The target is the CARD domain-containing protein from Gnathostomata.

Target sequence: MESDSGQIPEEEEDSEQDQLWERIESKRHVLTKSINPIKLTDYLRQCKVIDEEDEDEVLRSHLLTTRRARASRLLDILRSRGNRGYEAFLESLELYYAELYKLITGKEPTRCCSLLVGK

Starting minibinder: GMSLREKIKKNLKKALKEAKKKGFDVDSEEILFKLDKGIDVEYEDENYRAFVEVEYDPEDGKTYFSFFVLNKKTLEIFEMELEV

Predicted starting complex, target first:
Amino acid sequence: MESDSGQIPEEEEDSEQDQLWERIESKRHVLTKSINPIKLTDYLRQCKVIDEEDEDEVLRSHLLTTRRARASRLLDILRSRGNRGYEAFLESLELYYAELYKLITGKEPTRCCSLLVGK
Amino acid sequence: GMSLREKIKKNLKKALKEAKKKGFDVDSEEILFKLDKGIDVEYEDENYRAFVEVEYDPEDGKTYFSFFVLNKKTLEIFEMELEV
Repeated sequence: MESDSGQIPEEEEDSEQDQLWERIESKRHVLTKSINPIKLTDYLRQCKVIDEEDEDEVLRSHLLTTRRARASRLLDILRSRGNRGYEAFLESLELYYAELYKLITGKEPTRCCSLLVGK
Repeated sequence: GMSLREKIKKNLKKALKEAKKKGFDVDSEEILFKLDKGIDVEYEDENYRAFVEVEYDPEDGKTYFSFFVLNKKTLEIFEMELEV
């Protein structure tokens, strides 16, 4: 149980997660201008990191009058969902916005829609 | 006078011209055609992803046009924002 392999220590995982979340926040301008939330919300619902009320707010709230505002709100919601929100967001980028996945992680995507369609 | 859509199209033509000068060679005719279908334009080709966004600000009563292009292969960006 003191082994890091079985359960990642909170300090090490939190530091890595914070570093990666900071990379997302440092790219917030490009992200909010580049994504359309409606392309991501079905996957994020499947991951259970957003629920029906979250999706309805992001896609249909009269307070979110632009695609950019809707994208910004989606990022805020996902950030509030901690590590699961972070992971699901990157997966959604890997699936639908591969160039943004690369921008954030520095890694080439290993997934695409054709590879994931099989289950 | 000129309708809101015509003003947005004028701004888009200006932004497309500037983008091309900077080497972002998107298909201007396709982007302008998409604008005729709606003011929130999404465009993608093999090399680029681009967006047009229009926002009305009720605090100052002004409408703002925003054009953004990402080169998907180099990750370079072009942006332009204009009051409509």

All structures and binding outcomes here are computed predictions, and none comes from an experiment.

## Candidate 1

R49Y on the binder's strand 2 and E79Q on strand 4 replace two charged side chains with neutral ones. The parent, for now the starting design, has no reliable placement on the target, so its contacts are unknown. The candidate comes out behind in the prediction. Its own placement is also uncertain, leaving no structural explanation.

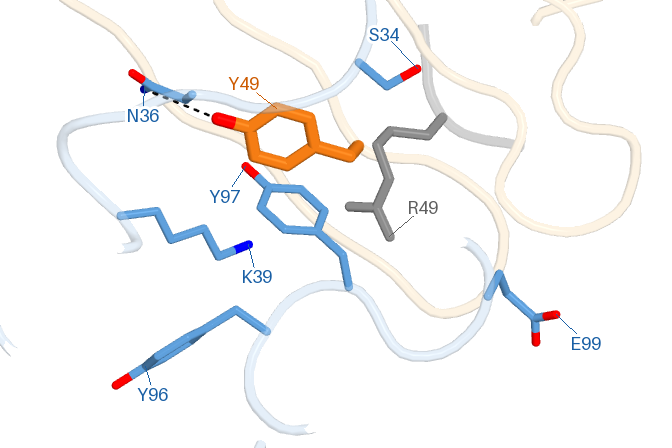
Binder mutation R49Y, with the old side chain gray, the new one orange, and target residues including K39, Y97 and E99 blue. Throughout, dashed lines are the polar contacts of just the one model drawn; the discussion ignores those that don't recur across predictions.

## Candidate 2

F51I trades an aromatic ring on strand 2 for a branched aliphatic group, while E79L makes an acidic position hydrophobic. The pair is predicted to impair binding. No trustworthy pose emerges to show why.

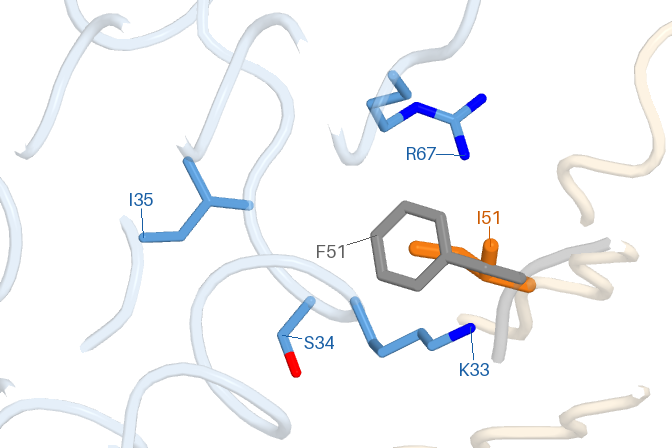
F51I with target residues K33, S34, I35 and R67.

## Candidate 3

On strand 2, R49E reverses a charge and E53M swaps an acid for a flexible nonpolar chain. The calculation disfavors them, and the docking remains unresolved.

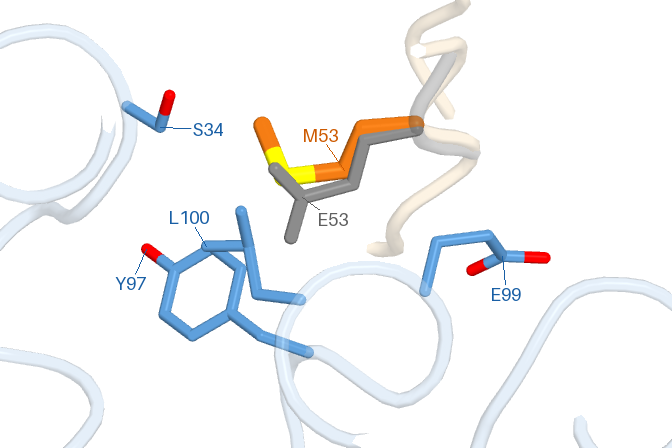
E53M with target S34, Y97, E99 and L100, the parent overlaid on the new pose.

## Candidate 4

F51R and F68M replace phenylalanines on strands 2 and 3, the first adding a positive charge. The modelled interaction gets weaker, again without dependable contacts to interpret.

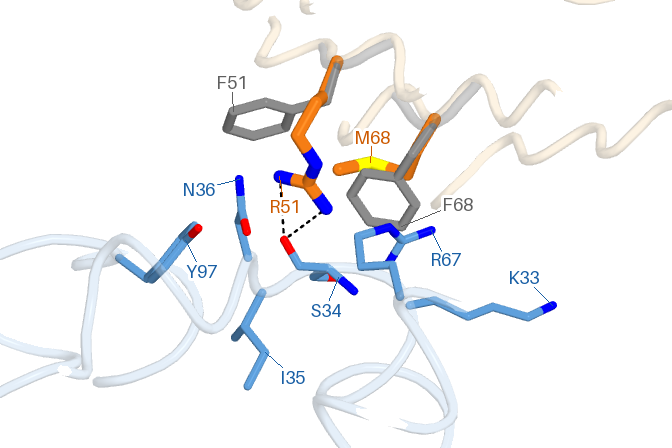
F51R and F68M with target residues including K33, S34 and R67, the parent superimposed on the new pose.

## Candidate 5

E53Q neutralizes one strand 2 acid, and E55D shortens another. This candidate falls behind the parent in the prediction, with a pose too uncertain to suggest a cause.

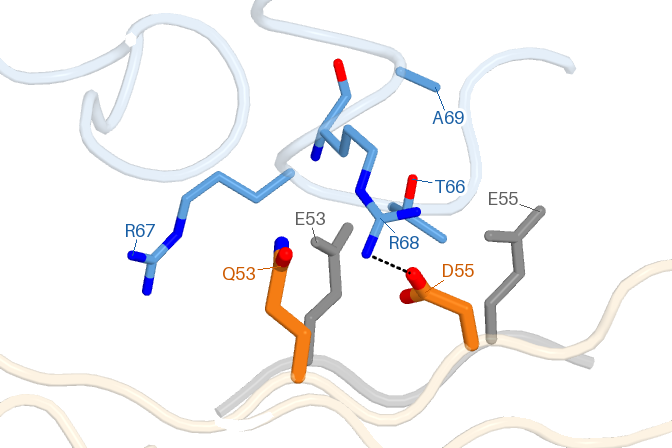
E53Q and E55D with target T66, R67, R68 and A69.

## Candidate 6

F51Y adds a hydroxyl to the ring, and E79N puts a shorter amide in place of an acid. Predicted binding is essentially unchanged. The binder still lacks a settled position, and the parent stays.

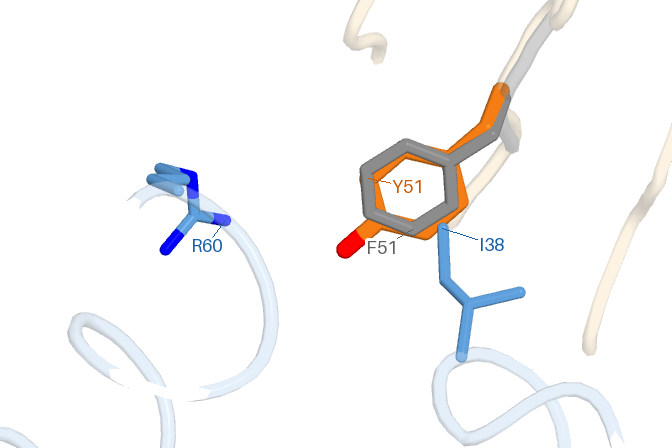
F51Y with target I38 and R60, the parent overlaid on the new pose.

## Candidate 7

E55K reverses a charge on strand 2, and S66N replaces a small hydroxyl side chain on strand 3 with an amide. The combination is computed to be unfavorable, for reasons the uncertain pose cannot reveal. The starting design remains the parent.

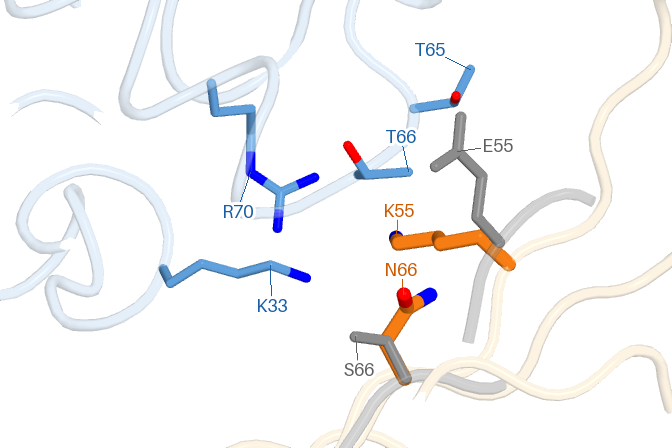
E55K and S66N with target K33, T65, T66 and R70, the parent superimposed on the new pose.

## Candidate 8

F51N exchanges the strand 2 ring for a small amide, and S66D adds an acid to strand 3. Neither old residue has assignable contacts. The candidate comes out far ahead in the prediction and becomes the parent.

There is now a defined pose. Binder N51 hydrogen bonds to the backbone of target K33, while binder D66 forms a salt bridge with that lysine's side chain. Holding one residue in both ways plausibly fixes the sheet in place, although the contributions of the two mutations cannot be separated.

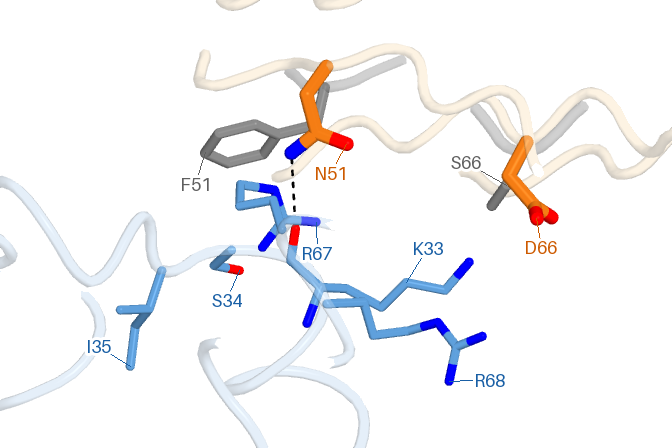
F51N and S66D with target K33, S34, I35, R67 and R68.

## Candidate 9

E42Y replaces a strand 1 acid that rests against target N36, hydrogen bonds to it and pairs with target K39. D66E lengthens the acid that bridges to target K33. The modelled interaction gets much weaker.

Binder Y42 lies against target R67, giving up the old contacts. Binder E66 bridges to target K33 and R68, but binder E53 loses its hydrogen bond to the target's R67 backbone. Since position 66 keeps its charge pairing, losing E42 is the likelier cause, though neither change is tested alone.

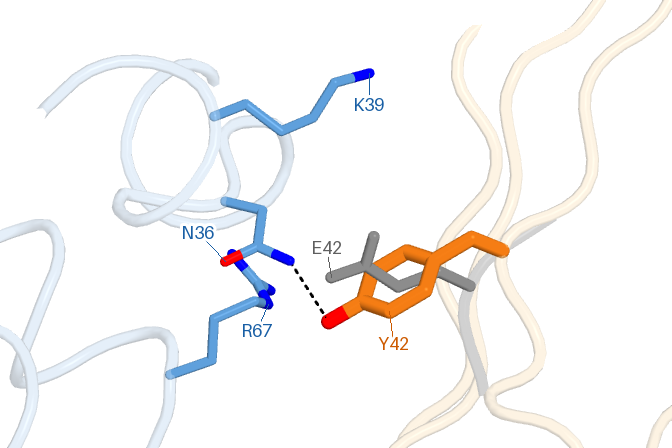
E42Y with target N36, K39 and R67.

## Candidate 10

E53D shortens a strand 2 glutamate that sits against target T66 and R67, hydrogen bonds to the backbone of R67 and R68, and forms a salt bridge with R67. E59K reverses a loop charge with no persistent target contact. The calculation favors the pair, and both are carried forward.

Binder D53 keeps only the salt bridge, K59 makes no stable contact, and binder F68 shifts from target S34 to V30. A shorter acid may let the sheet settle more comfortably, but the contacts do not clearly explain the gain.

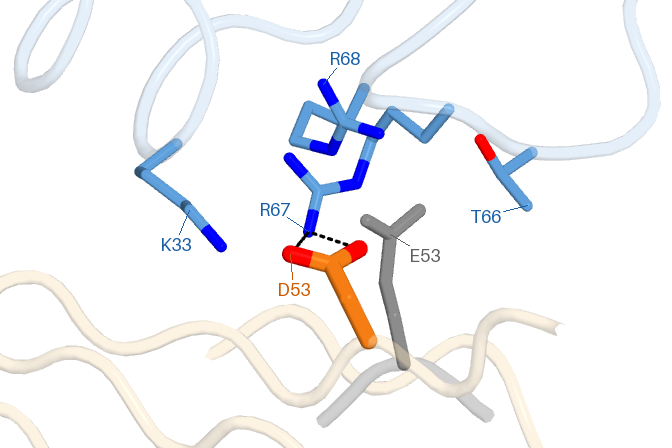
E53D with target K33, T66, R67 and R68.

## Candidate 11

E55D shortens an acid that touches target T66 and R68 and forms a salt bridge with the latter. F68W enlarges the strand 3 ring lying on target V30 and K33. Together they are predicted to impair binding severely.

Binder D55 reaches only target T66. The tryptophan keeps the old ring's partners, adds target H29 and hydrogen bonds to target S34, yet binder N51 loses its bond to the K33 backbone. The shorter acid probably cannot reach the arginine, and the bulkier ring may displace the sheet. Extra contacts need not make up for those lost.

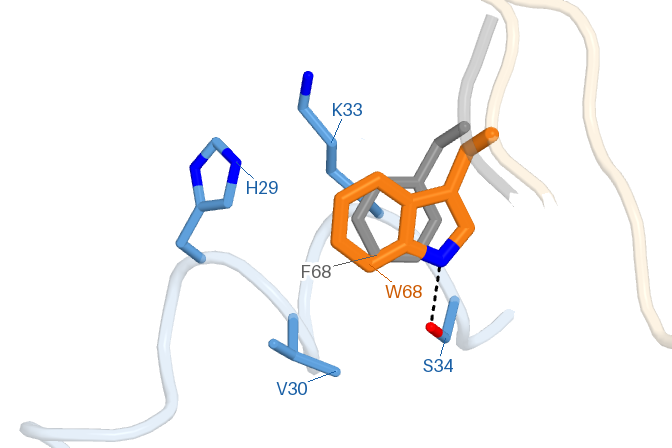
F68W with target H29, V30, K33 and S34.

## Candidate 12

E55K reverses the charge paired with target R68. E79N replaces the strand 4 acid that hydrogen bonds to target H29 and bridges to target K33. The calculation strongly disfavors this candidate.

Binder K55 touches only target T66, while binder N79 touches and hydrogen bonds to target K33 but loses H29. Elsewhere, binder D66 picks up target R68, and binder F68 slips from target V30 to S34. Removing acids from such a basic surface is the likely problem.

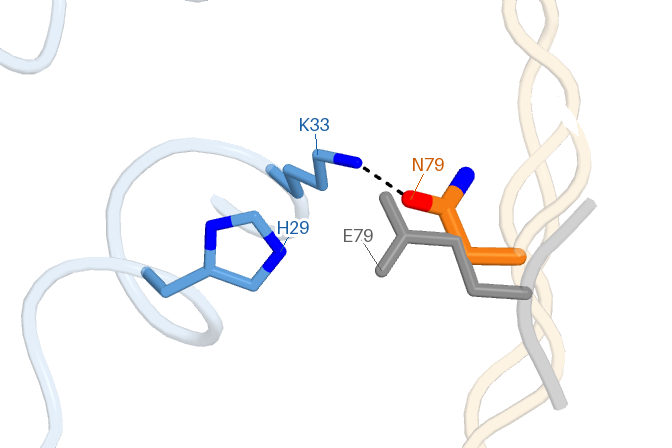
E79N with target H29 and K33.

## Candidate 13

L75F and I77Y put aromatic rings on strand 4, where the leucine touches target E99 and L103 and the isoleucine touches target V30. The modelled interaction gets stronger, making this the new parent.

Both rings keep those partners, with F75 adding target K102 and Y77 adding target H29. Binder L70 also moves from target E99 to V30. The broader side chains probably cover these helical surfaces more fully, though either could account for most of the gain.

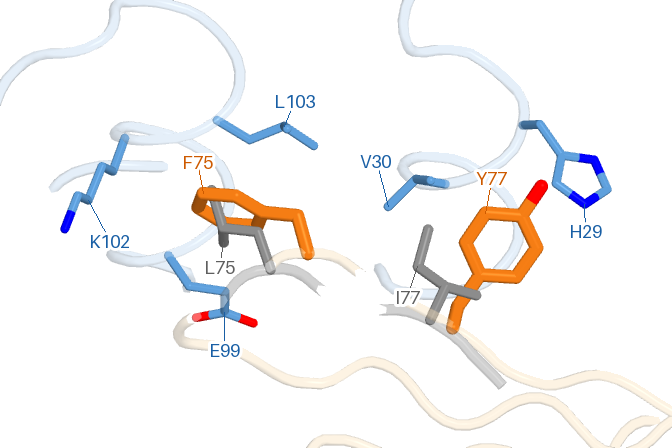
L75F and I77Y with target H29, V30, E99, K102 and L103.

## Candidate 14

N11E adds an acid to the binder's first helix, and I39L alters the branching of a loop residue. Neither position has a lasting target contact. The prediction comes out level with the parent, which is retained. The new residues do not engage the target either, which probably explains the tie.

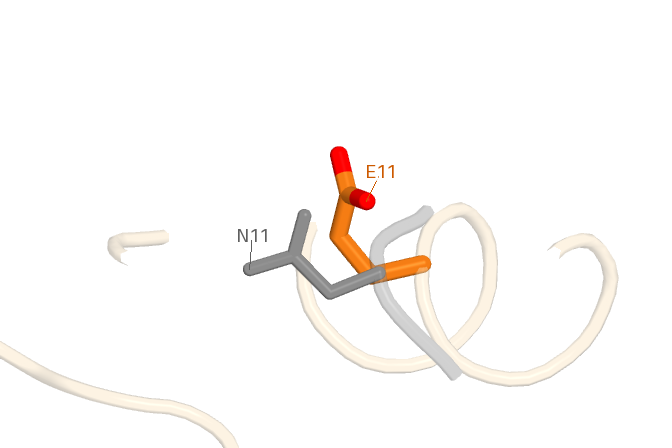
N11E, with no target residue near enough to draw.

## Candidate 15

E42K reverses the charge that engages target N36 and K39, while L70M replaces the strand 3 leucine resting on target V30. The pair is computed to be highly unfavorable.

Binder K42 now sits near the equally positive target K39, and binder M70 only grazes target V30, E99 and L100. Binder N51 also loses contact with target R67, and binder D66 its salt bridge to target K33. Repulsion and looser packing may both contribute. As in candidate 9, a large predicted loss accompanies the removal of E42.

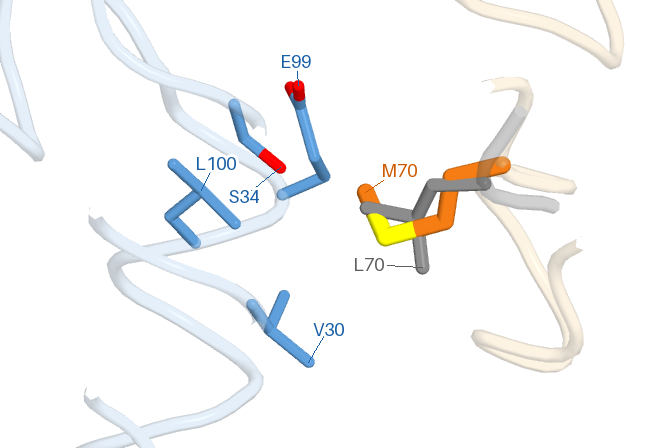
L70M with target V30, S34, E99 and L100.

## Candidate 16

I39L and D60T change two binder loop residues that have no consistent target partner. The calculation shows no real preference, so the parent stays. Presumably this is because both replacements also remain outside the interface.

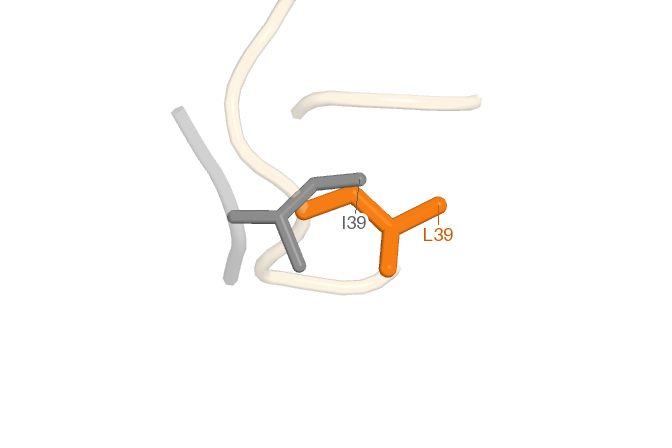
I39L, with no target residue within drawing range.

## Candidate 17

E6K in the binder's first helix and D25N in a loop remove two acids, neither in steady contact with the target. Predicted binding stays about the same, and neither mutation is kept. The new residues find no partners, suggesting that charge at these positions matters little.

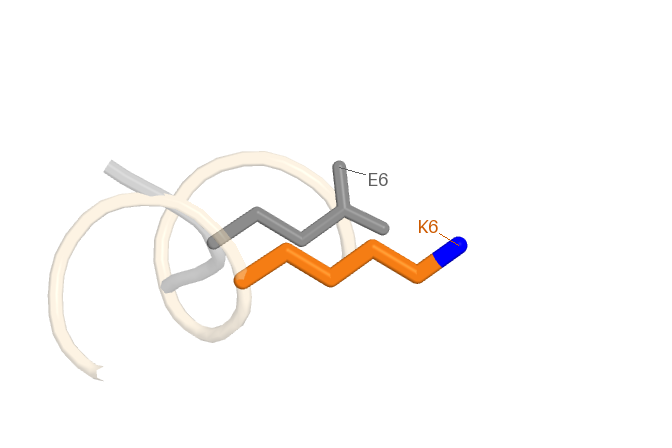
E6K, with no target residue close enough to show.

## What the predictions favor

The best design is candidate 13, carrying F51N, E53D, E59K, S66D, L75F and I77Y. It comes out far ahead of the start in the prediction, with a confidently modelled interface.

Final sequence: GMSLREKIKKNLKKALKEAKKKGFDVDSEEILFKLDKGIDVEYEDENYRANVDVEYDPKDGKTYFDFFVLNKKTFEYFEMELEV

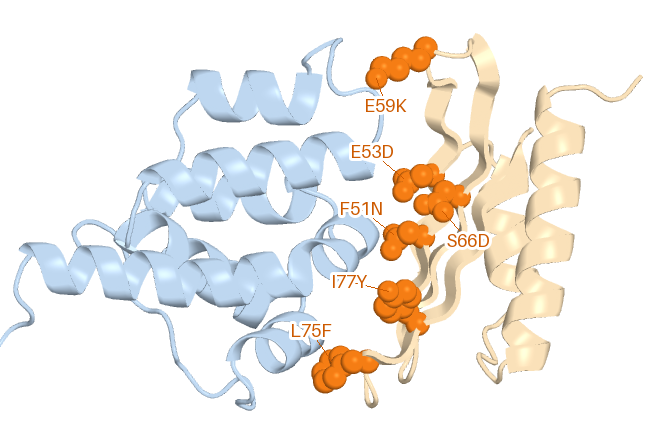
The final complex, with the target pale blue, the binder pale orange and side chains that differ from the start as orange spheres.

The predictions favor a sheet whose acids meet the target's basic residues: binder E42 with target K39, D53 with R67, E55 with R68, D66 with K33 and R68, and E79 with K33. Length appears to matter, with aspartate favored at binder positions 53 and 66 and glutamate at 55. A small amide at binder position 51 supplies a hydrogen bond to the target's backbone.

Alongside this polar network, the calculation favors binder F68, L70 and Y77 around target V30, and binder F75 against target E99, K102 and L103.

The changes to avoid, by these predictions, are removing or reversing the acids at binder positions 42, 55 and 79, and possibly tryptophan at 68 or methionine at 70. The tested helix and loop changes outside the interface show no benefit of their own. Because every candidate carries two mutations, each single-position preference remains an inference.